# Shaping a minibinder for a Phenylobacterium TonB domain protein

The starting design is an 89-residue helical minibinder that rests two helices against its target, a TonB C-terminal domain-containing protein from Phenylobacterium. Nothing here is measured: every structure and outcome is a computed prediction.

Target sequence: MIRRAFTISAILLAVATSAGAAEKDAPAKPNGQYVDLAPVALPIVVDGQVINYVFVSTRLQLSATADVIKLRAKEPYFRDALVRAAHKAPFTDPKDYTVVDVPRLQAVLFREASAIAGGKNIKAAVVTAQTPKQRRGLPKPSTSAAAPQVRP

Starting binder: QLKYYELSRELDRLLRKEMKKRSKSFGLSEEEIKEHNKILKREARDSFKILFKRSKLDPDELEDLAEAYLEQFDEQMEFFRKEYKKKKQ

This is the structural model for those sequences.
């Protein structure tokens, strides 16, 4: 059970790191200050069921006037806000259950982090890596209806 | 309510056993392990509470949740190890 899943996760982790930000340690050197958040497992929910998890790494880009030491000490609060938001309104991508809805995650994390940091200390929130727990054996996304067709 | 507490206790039991085993393998100090484990345990419990309200978690989904948080634990331990070494150097 857990031992078998751990073995599978180790294999998937090795494969996933070749596709993540790990290949680009510094593709665009940050000119400013930032806070990296520890990676978190975010649920992929379809029809009320958790069908996968995606391990997501994020970075908060700070304004030049931000107190980096103070804000790095708040990493647990930024991470907690992201995890709570992801469980309340999951970042499921309707076209691909192995990734998160990156634009929406970044917008939500930016909002949550700005509320915690105060003022205009946060310039942006960026997903720097994502690794699905499962790449195979997932339900197939609908290819005929990318967006809801329900009218009010 | 009784089902919620039974599943929550089982999740805590699964995580505690594996976290203790994995903490020993990382070579971190007792204080680093203690602090990280408090944060991770709180996150797992809060996430479980939210998911339980939104979906009908069953025993198979509880096991999947536990596996995901143990993998998260491994990645977070490595992340914090690198951060701790940078402060020491």
């Amino acid at each position: 059970m857990i031992r078998r899943a751990f073995t599978i996760s180790a294999i998937l982790l090795a494969v996933a790191t070749s596709a993540g930000a790990a290949e680009k340690d510094a593709p665009a050197k940050p000119n400013g200050q930032y806070v990296d958040l520890a990676p978190v497992a975010l649920p992929i929910v379809v029809d009320g069921q958790v069908i996968n998890y995606v391990f997501v790494s994020t970075r908060l880009q700070l304004s030049a006037t931000a107190d980096v030491i103070k804000l790095r000490a708040k990493e647990p609060y930024f991470r907690d806000a992201l995890v709570r938001a992801a469980h309340k309104a999951p970042f499921t991508d309707p076209k691909d259950y192995t990734v998160v809805d990156v634009p929406r995650l970044q917008a939500v994390l930016f909002r949550e982090a700005s509320a915690i940091a105060g003022g205009k200390n946060i310039k942006a929130a960026v997903v720097t890596a994502q690794t699905p727990k499962q790449r195979r054996g997932l339900p197939k996304p609908s290819t005929s209806a990318a967006a809801p067709q329900v009218r009010p | 309510q009784l089902k919620y507490y039974e599943l929550s206790r089982e999740l805590d039991r699964l995580l505690r056993k594996e976290m203790k085993k994995r903490s020993k393998s990382f070579g971190l100090s007792e204080e680093e392990i203690k602090e990280h484990n408090k944060i991770l345990k709180r996150e797992a419990r809060d996430s479980f509470k939210i998911l339980f309200k939104r979906s009908k978690l069953d025993p198979d989904e509880l096991e999947d949740l536990a596996e995901a948080y143990l993998e998260q634990f491994d990645e977070q331990m490595e992340f914090f190890r690198k951060e701790y070494k940078k402060k020491k150097q």

Binder helix 2 lies along a charged target helix bearing Arg79, Asp80, Arg84 and His87. Binder helix 3 covers the target's Asp36 to Ala41 stretch, its strand residues Tyr53 and Phe55, and its Lys133.

Each candidate is built on the current lead, initially the starting design, and compared with it. Substituted residues always belong to the binder, and the residues they touch to the target.

## Along both contact helices

A candidate has isoleucine in place of Leu51, glutamine in place of Glu67, and tyrosine in place of both Ala68 and Glu71. Leu51 touches Val50 and His87, Glu67 pairs with Lys133, Ala68 meets Tyr53 and Lys133, and Glu71 meets Phe55. Does it gain or lose predicted affinity?

Result: It loses heavily, and no reliable binding mode emerges. Two new rings may crowd the target's aromatic strand, though any of the substitutions could contribute.

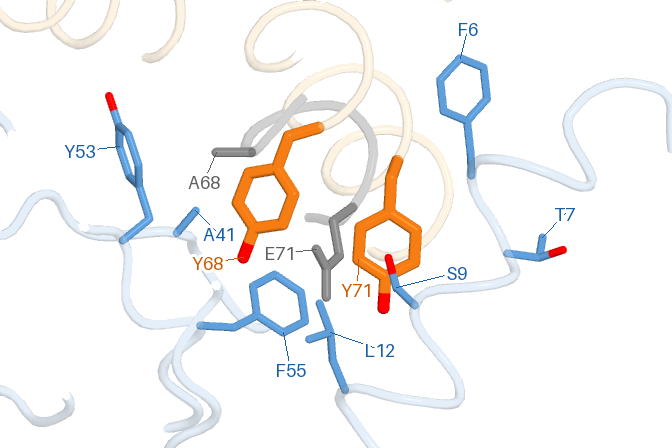
Tyrosines at binder positions 68 and 71 near target Tyr53 and Phe55, with old side chains gray, new ones orange and target residues blue. Here and below, any dashes link polar atoms that lie close in one sampled model; the discussion ignores those that don't recur across predictions.

Another has glutamine in place of Asp46, lysine in place of Leu51, glutamate in place of Ser55 and isoleucine in place of Glu63. Asp46 pairs with Arg84 near Asp80, Leu51 touches Val50 and His87, Ser55 grazes Gly48, and Glu63 has no lasting partner. Is it predicted to outperform the current lead?

Result: No, it falls far short, with its placement uncertain. Losing a salt bridge while putting a charge beside nonpolar Val50 may be costly.

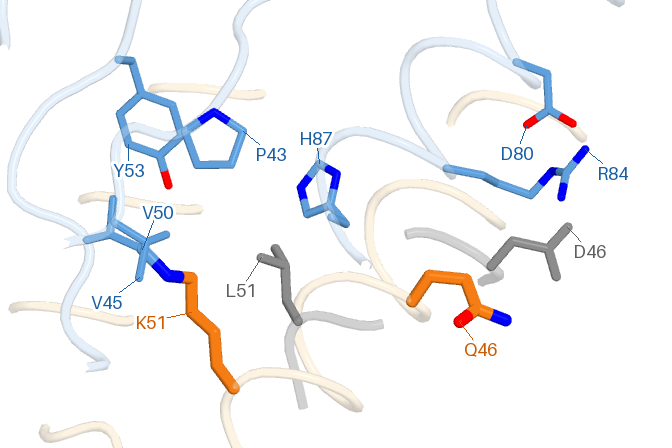
Lysine in place of Leu51 and glutamine in place of Asp46, with target Val50, Asp80, Arg84 and His87.

Glu61 brushes Gln49 and Val50, while Phe79 lies across Asp36 to Pro39. Are aspartate in place of Glu61 and tyrosine in place of Phe79 favourable for predicted binding?

Result: No, they are strongly unfavourable, leaving no dependable model of the complex. The added hydroxyl may suit this largely nonpolar patch poorly, or the shorter acid may matter.

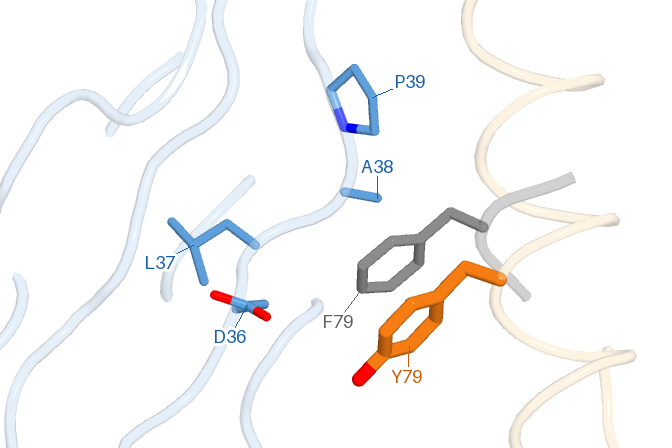
Tyrosine in place of Phe79, with target Asp36, Leu37, Ala38 and Pro39.

## Helix 3 and the target's strands

Asp64 only skims Tyr53 and Lys133, and Glu75 rests on Pro39. Does methionine in place of each reduce the binder's predicted hold?

Result: No, the hold becomes firmer, and this candidate becomes the current lead. Met64 lies against Ile51, Asn52, Tyr53 and Lys133, while Met75 spans Pro39 and Phe55. The binder shifts, its Glu61 gaining a hydrogen bond to the target's Val50 backbone and its Ile39 leaving Pro76. Flexible nonpolar chains probably suit these surfaces better than acids, though the credit cannot be divided.

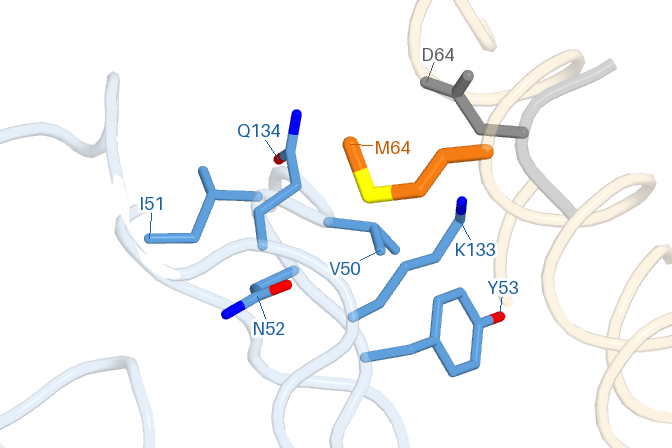
Methionine in place of Asp64, with target Ile51, Asn52, Tyr53 and Lys133.

Gln72 touches Val40 and hydrogen-bonds to the Ala41 backbone, and Phe80 covers Ala38. With glutamate in place of Gln72 and methionine in place of Phe80, is the binder expected to be less sticky?

Result: No, it is about equally sticky, so the current lead stays. Glu72 keeps the same contacts in a shifted pose. Met80 lets go of Ala38, suggesting that this contact is dispensable here.

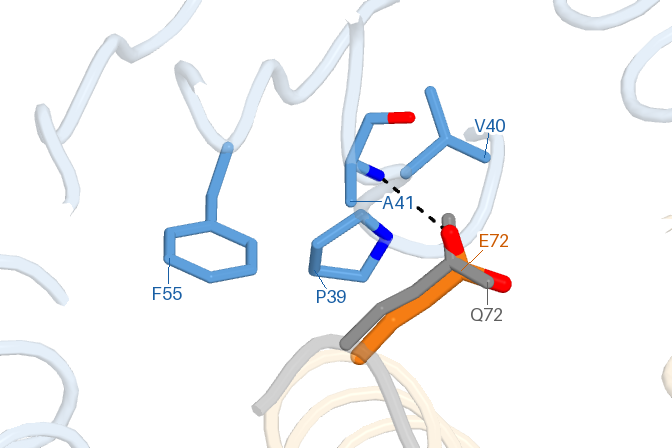
Glutamate in place of Gln72 near target Val40 and Ala41, with the old binder overlaid on the new pose.

Now take valine in place of Glu67, leucine in place of Glu71, glutamate in place of Gln76 and arginine in place of Phe80. The originals meet Lys133, Phe55, Ala38 with the Pro39 backbone, and Ala38, respectively. Does predicted affinity rise or fall?

Result: It falls steeply, and the binder cannot be placed with confidence. Valine cannot pair with lysine, and glutamate cannot donate a hydrogen bond to a backbone carbonyl as glutamine can, so several losses may combine.

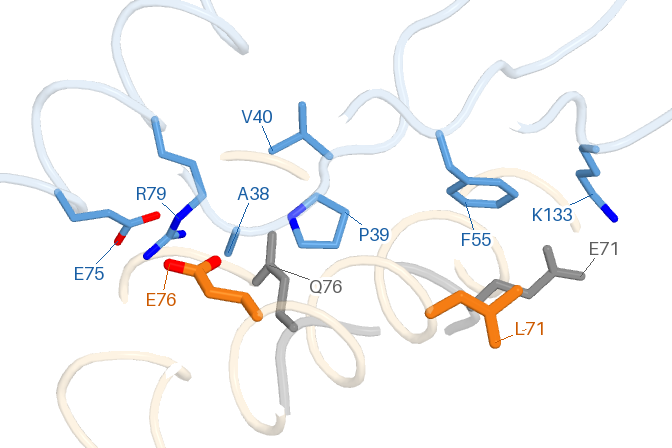
Leucine in place of Glu71 and glutamate in place of Gln76, overlaid on the earlier pose near target Ala38, Pro39 and Phe55.

## Around the target's Asp80, Tyr53 and Phe55

In the current lead, Glu43 sits near the like-charged Asp80, and Ala68 meets Tyr53 and Lys133. Do arginine in place of Glu43 and isoleucine in place of Ala68 improve on it in predicted binding?

Result: No, the candidate underperforms. Arg43 pairs with Asp80 and touches Val83, but approaches the target's positive Arg79. Ile68 reaches Phe55, while the binder shifts and its Glu61 loses the backbone hydrogen bond. Repulsion or extra bulk may outweigh the new contacts.

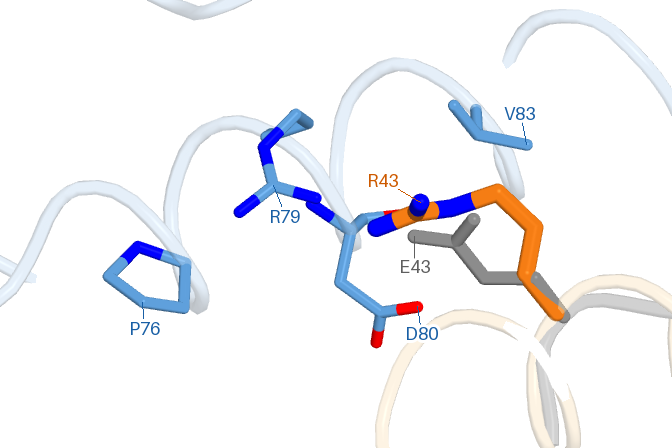
Arginine in place of Glu43 near target Arg79, Asp80 and Val83, with the old binder overlaid on the new pose.

Consider tyrosine in place of Ala68, beside Tyr53 and Lys133, with tryptophan in place of Glu71, beside Phe55. Is the pair predicted to favour binding?

Result: No, it is very unfavourable, and no credible pose is found. Large rings at both positions again seem more than this surface accommodates.

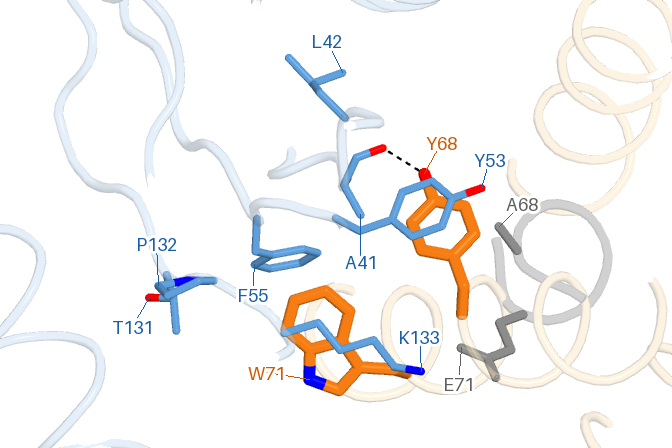
Tyrosine in place of Ala68 and tryptophan in place of Glu71, with target Tyr53, Phe55 and Lys133.

A candidate has aspartate in place of both Met64 and Glu67, methionine in place of Gln72 and arginine in place of Lys82. Met64 covers Ile51 to Tyr53 and Lys133, Glu67 pairs with Lys133, Gln72 bonds to Ala41, and Lys82 is free. Does the modelled hold weaken?

Result: No, it is essentially unaffected, and the current lead remains. Asp64 retains only glancing contact, Asp67 loses the salt bridge, and the binder's Glu61 loses its hydrogen bond. Met72 trades its own hydrogen bond for contact with Phe55, which may compensate. Met64 appears not to be essential.

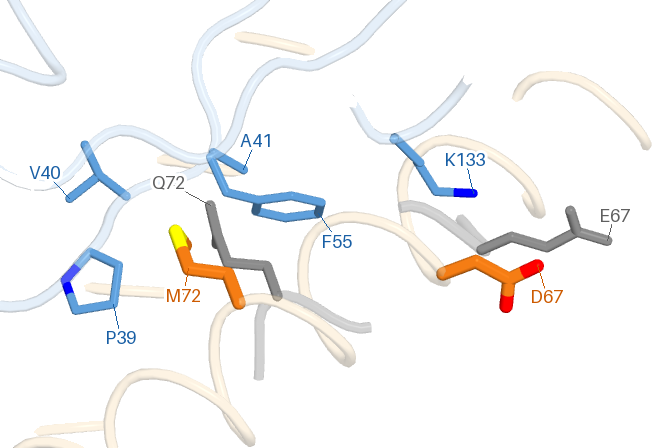
Methionine in place of Gln72 and aspartate in place of Glu67 near target Ala41, Phe55 and Lys133, with the old binder overlaid on the new pose.

Glu71 leans on Phe55, and Gln76 touches Ala38 and bonds to the Pro39 backbone. With proline in place of Glu71 and asparagine in place of Gln76, does predicted stickiness drop?

Result: Yes, sharply, with no trustworthy pose. Proline probably disrupts helix 3, and asparagine may be too short to reach the target's backbone.

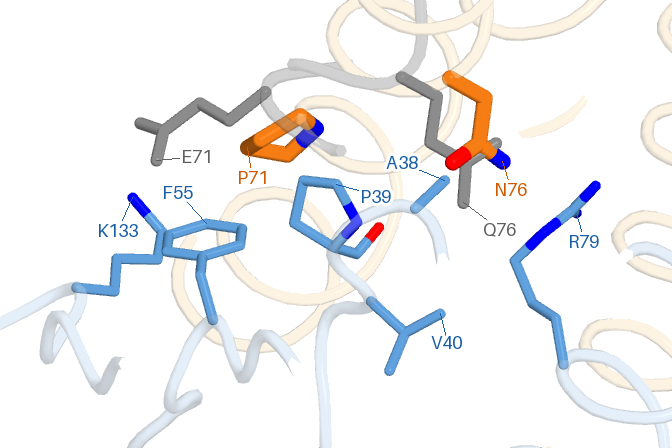
Asparagine in place of Gln76 and proline in place of Glu71, overlaid on the earlier pose near target Pro39 and Phe55.

With leucine in place of Ala68, next to Tyr53 and Lys133, and isoleucine in place of Glu71, next to Phe55, is affinity predicted to grow or shrink?

Result: It shrinks. Leu68 adds Ala41 and Phe55, and Ile71 keeps Phe55, but the binder moves: its Glu61 loses Gln49 and Val50, and its Met64 loses Ile51. As with isoleucine, bulk at position 68 may lever the start of helix 3 away.

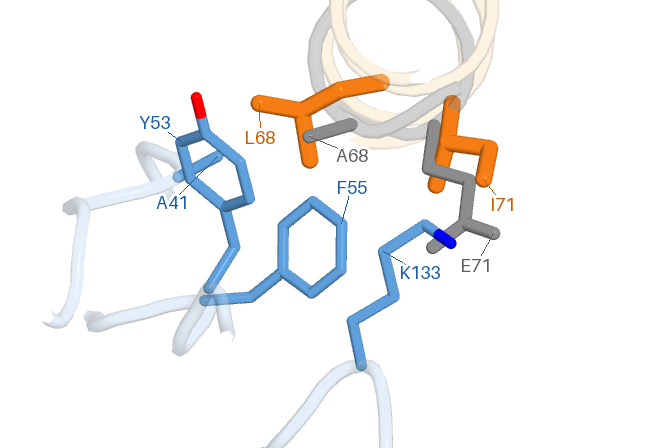
Leucine in place of Ala68 and isoleucine in place of Glu71, with target Ala41, Tyr53 and Phe55.

## The target's charged helix and backbone edges

Arg42 pairs with Asp80, Ser47 hydrogen-bonds to His87, Glu67 pairs with Lys133, and Phe79 covers Asp36 to Pro39. Are glutamate in place of Arg42, glutamine in place of both Ser47 and Glu67, and asparagine in place of Phe79 expected to beat the current lead?

Result: No, the candidate does far worse, and its position is unresolved. Likely causes are an acid facing the target's Asp80 and the loss of a broad nonpolar ring.

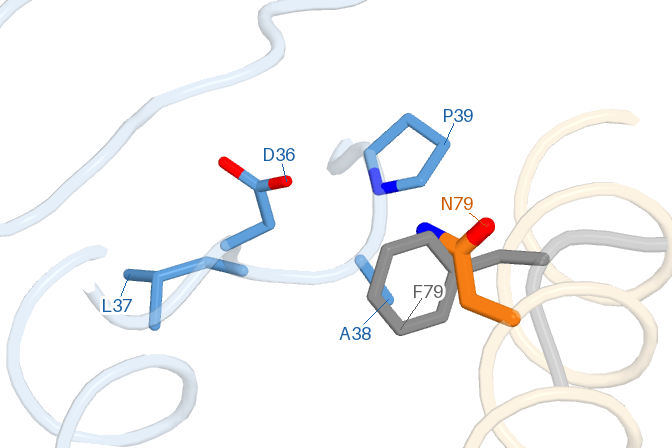
Asparagine in place of Phe79, overlaid on the earlier pose near target Asp36 to Pro39.

Another candidate has glutamine in place of both Glu43 and Glu67, tyrosine in place of Asp46 and glutamate in place of Asp74. Glu43 lies near Asp80, Asp46 pairs with Arg84, Glu67 pairs with Lys133, and Asp74 is free. Is the set favourable for predicted binding?

Result: Yes, and it becomes the current lead. Gln43 bonds to the Ala41 backbone and touches Val83. Tyr46 lies against Val83, Arg84 and His87, hydrogen-bonding to Arg84. Gln67 hydrogen-bonds to Lys133, and Glu74 stays free. As the pose shifts, the binder's His36 bonds to Arg79 and its Ile39 meets Pro76 and Asp80. Less repulsion and broader packing probably help, though no substitution is tested alone.

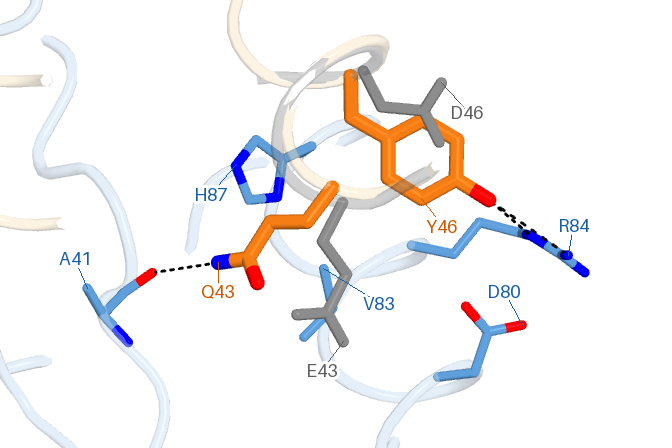
Tyrosine in place of Asp46 and glutamine in place of Glu43 near target Ala41, Val83, Arg84 and His87, with the old binder overlaid on the new pose.

Arg42 still pairs with Asp80, Gln72 now touches Phe55 besides Val40 and Ala41, and Leu7 and Lys86 have no steady partners. Do valine in place of Leu7, glutamine in place of Arg42, glutamate in place of Gln72 and alanine in place of Lys86 loosen the predicted hold?

Result: Yes, greatly. Gln42 disengages, and Glu72 keeps its backbone bond but leaves Phe55. The binder's His36 loses Arg79 and its Tyr46 loses Val83, suggesting that the missing salt bridge helps to seat helix 2.

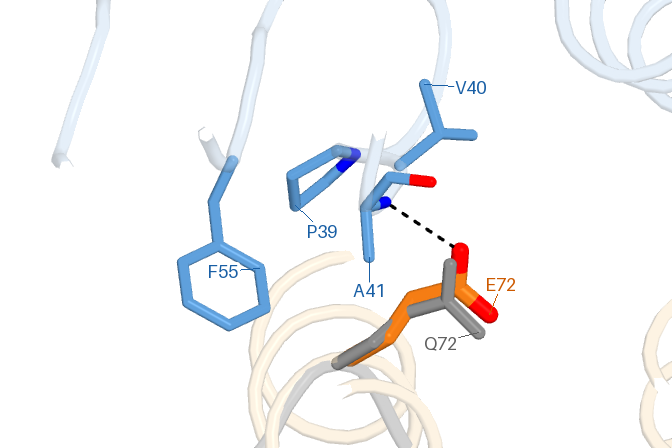
Glutamate in place of Gln72, with target Val40, Ala41 and Phe55.

Arg54 hydrogen-bonds to the Gly48 backbone, and Gln72 meets Val40, Ala41 and Phe55. With lysine in place of Arg54 and glutamate in place of Gln72, is the binder predicted to be less sticky?

Result: Yes, much less. Lys54 merely grazes Gly48 and Gln49, Glu72 again leaves Phe55, and the binder's His36 and Tyr46 lose their hydrogen bonds. Glu72 is tolerated in an earlier candidate, so either its effect depends on context or the loss of Arg54 is responsible.

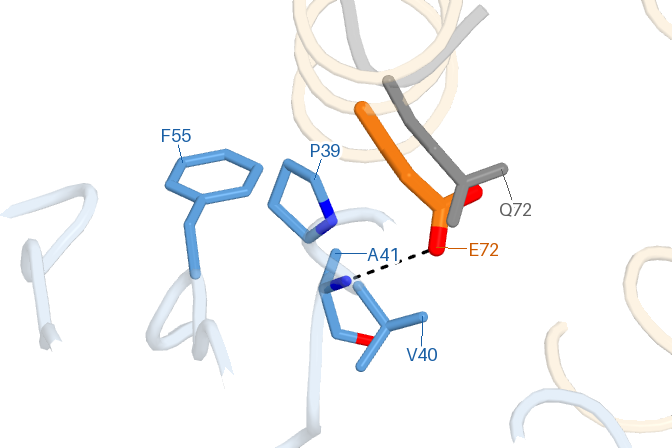
Glutamate in place of Gln72, beside target Pro39, Val40, Ala41 and Phe55.

Take asparagine in place of Arg42, proline in place of Arg54, aspartate in place of Glu61 and leucine in place of Met75. The originals engage Asp80, Gly48, Gln49 with the Val50 backbone, and Pro39 with Phe55, respectively. Is predicted affinity gained or lost?

Result: It is lost. Leu75 keeps the methionine's contacts, but Asn42 and Pro54 disengage, Asp61 only brushes Gln49, and the binder's Tyr46 loses its bond to Arg84. The missing polar anchors are the likelier cause.

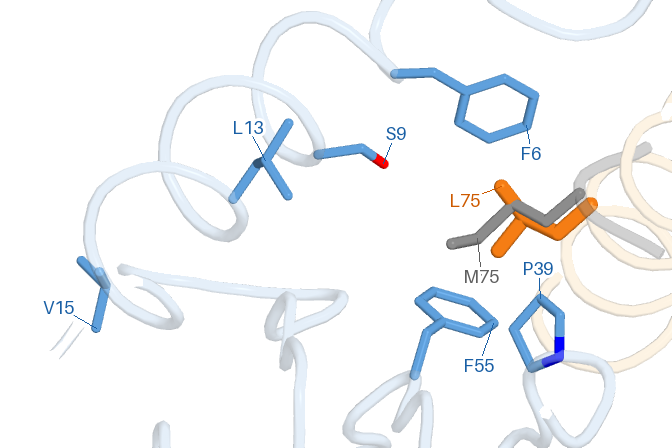
Leucine in place of Met75, with target Pro39 and Phe55.

## What the target asks of a binder

The best design carries Gln43, Tyr46, Met64, Gln67, Glu74 and Met75. It is predicted to bind far better than the starting design, with a confidently modelled interface.

Final binder: QLKYYELSRELDRLLRKEMKKRSKSFGLSEEEIKEHNKILKRQARYSFKILFKRSKLDPDELEMLAQAYLEQFEMQMEFFRKEYKKKKQ

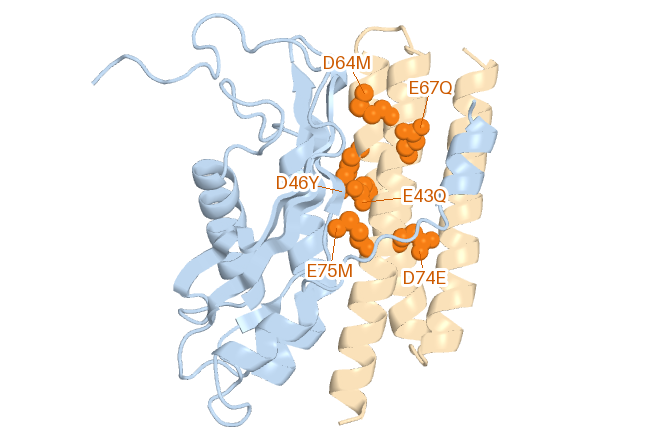
The final complex, with the target pale blue, the binder pale orange and side chains that differ from the start as orange spheres.

Every candidate combines substitutions, so preferences at single positions are inferences. Against the target's charged helix, the predictions favor arginine at binder position 42 for Asp80, neutral glutamine at 43, and tyrosine at 46 to span Val83, Arg84 and His87.

On helix 3, they favor flexible nonpolar chains at 64 and 75, a small alanine at 68 beside the target's Tyr53 and Phe55, and phenylalanine at 79 over its Asp36 to Pro39. A long polar chain at 67 suits the target's Lys133. The binder's Arg54, Glu61, Gln72 and Gln76 supply hydrogen bonds to the target's backbone and are best kept, although position 72 sometimes tolerates change.

The predictions discourage bulk at 68, rings or other nonpolar replacements for Glu71, proline within helix 3, and shortening the side chains that reach the target's backbone. Added contacts seem to help only when the rest of the interface stays seated.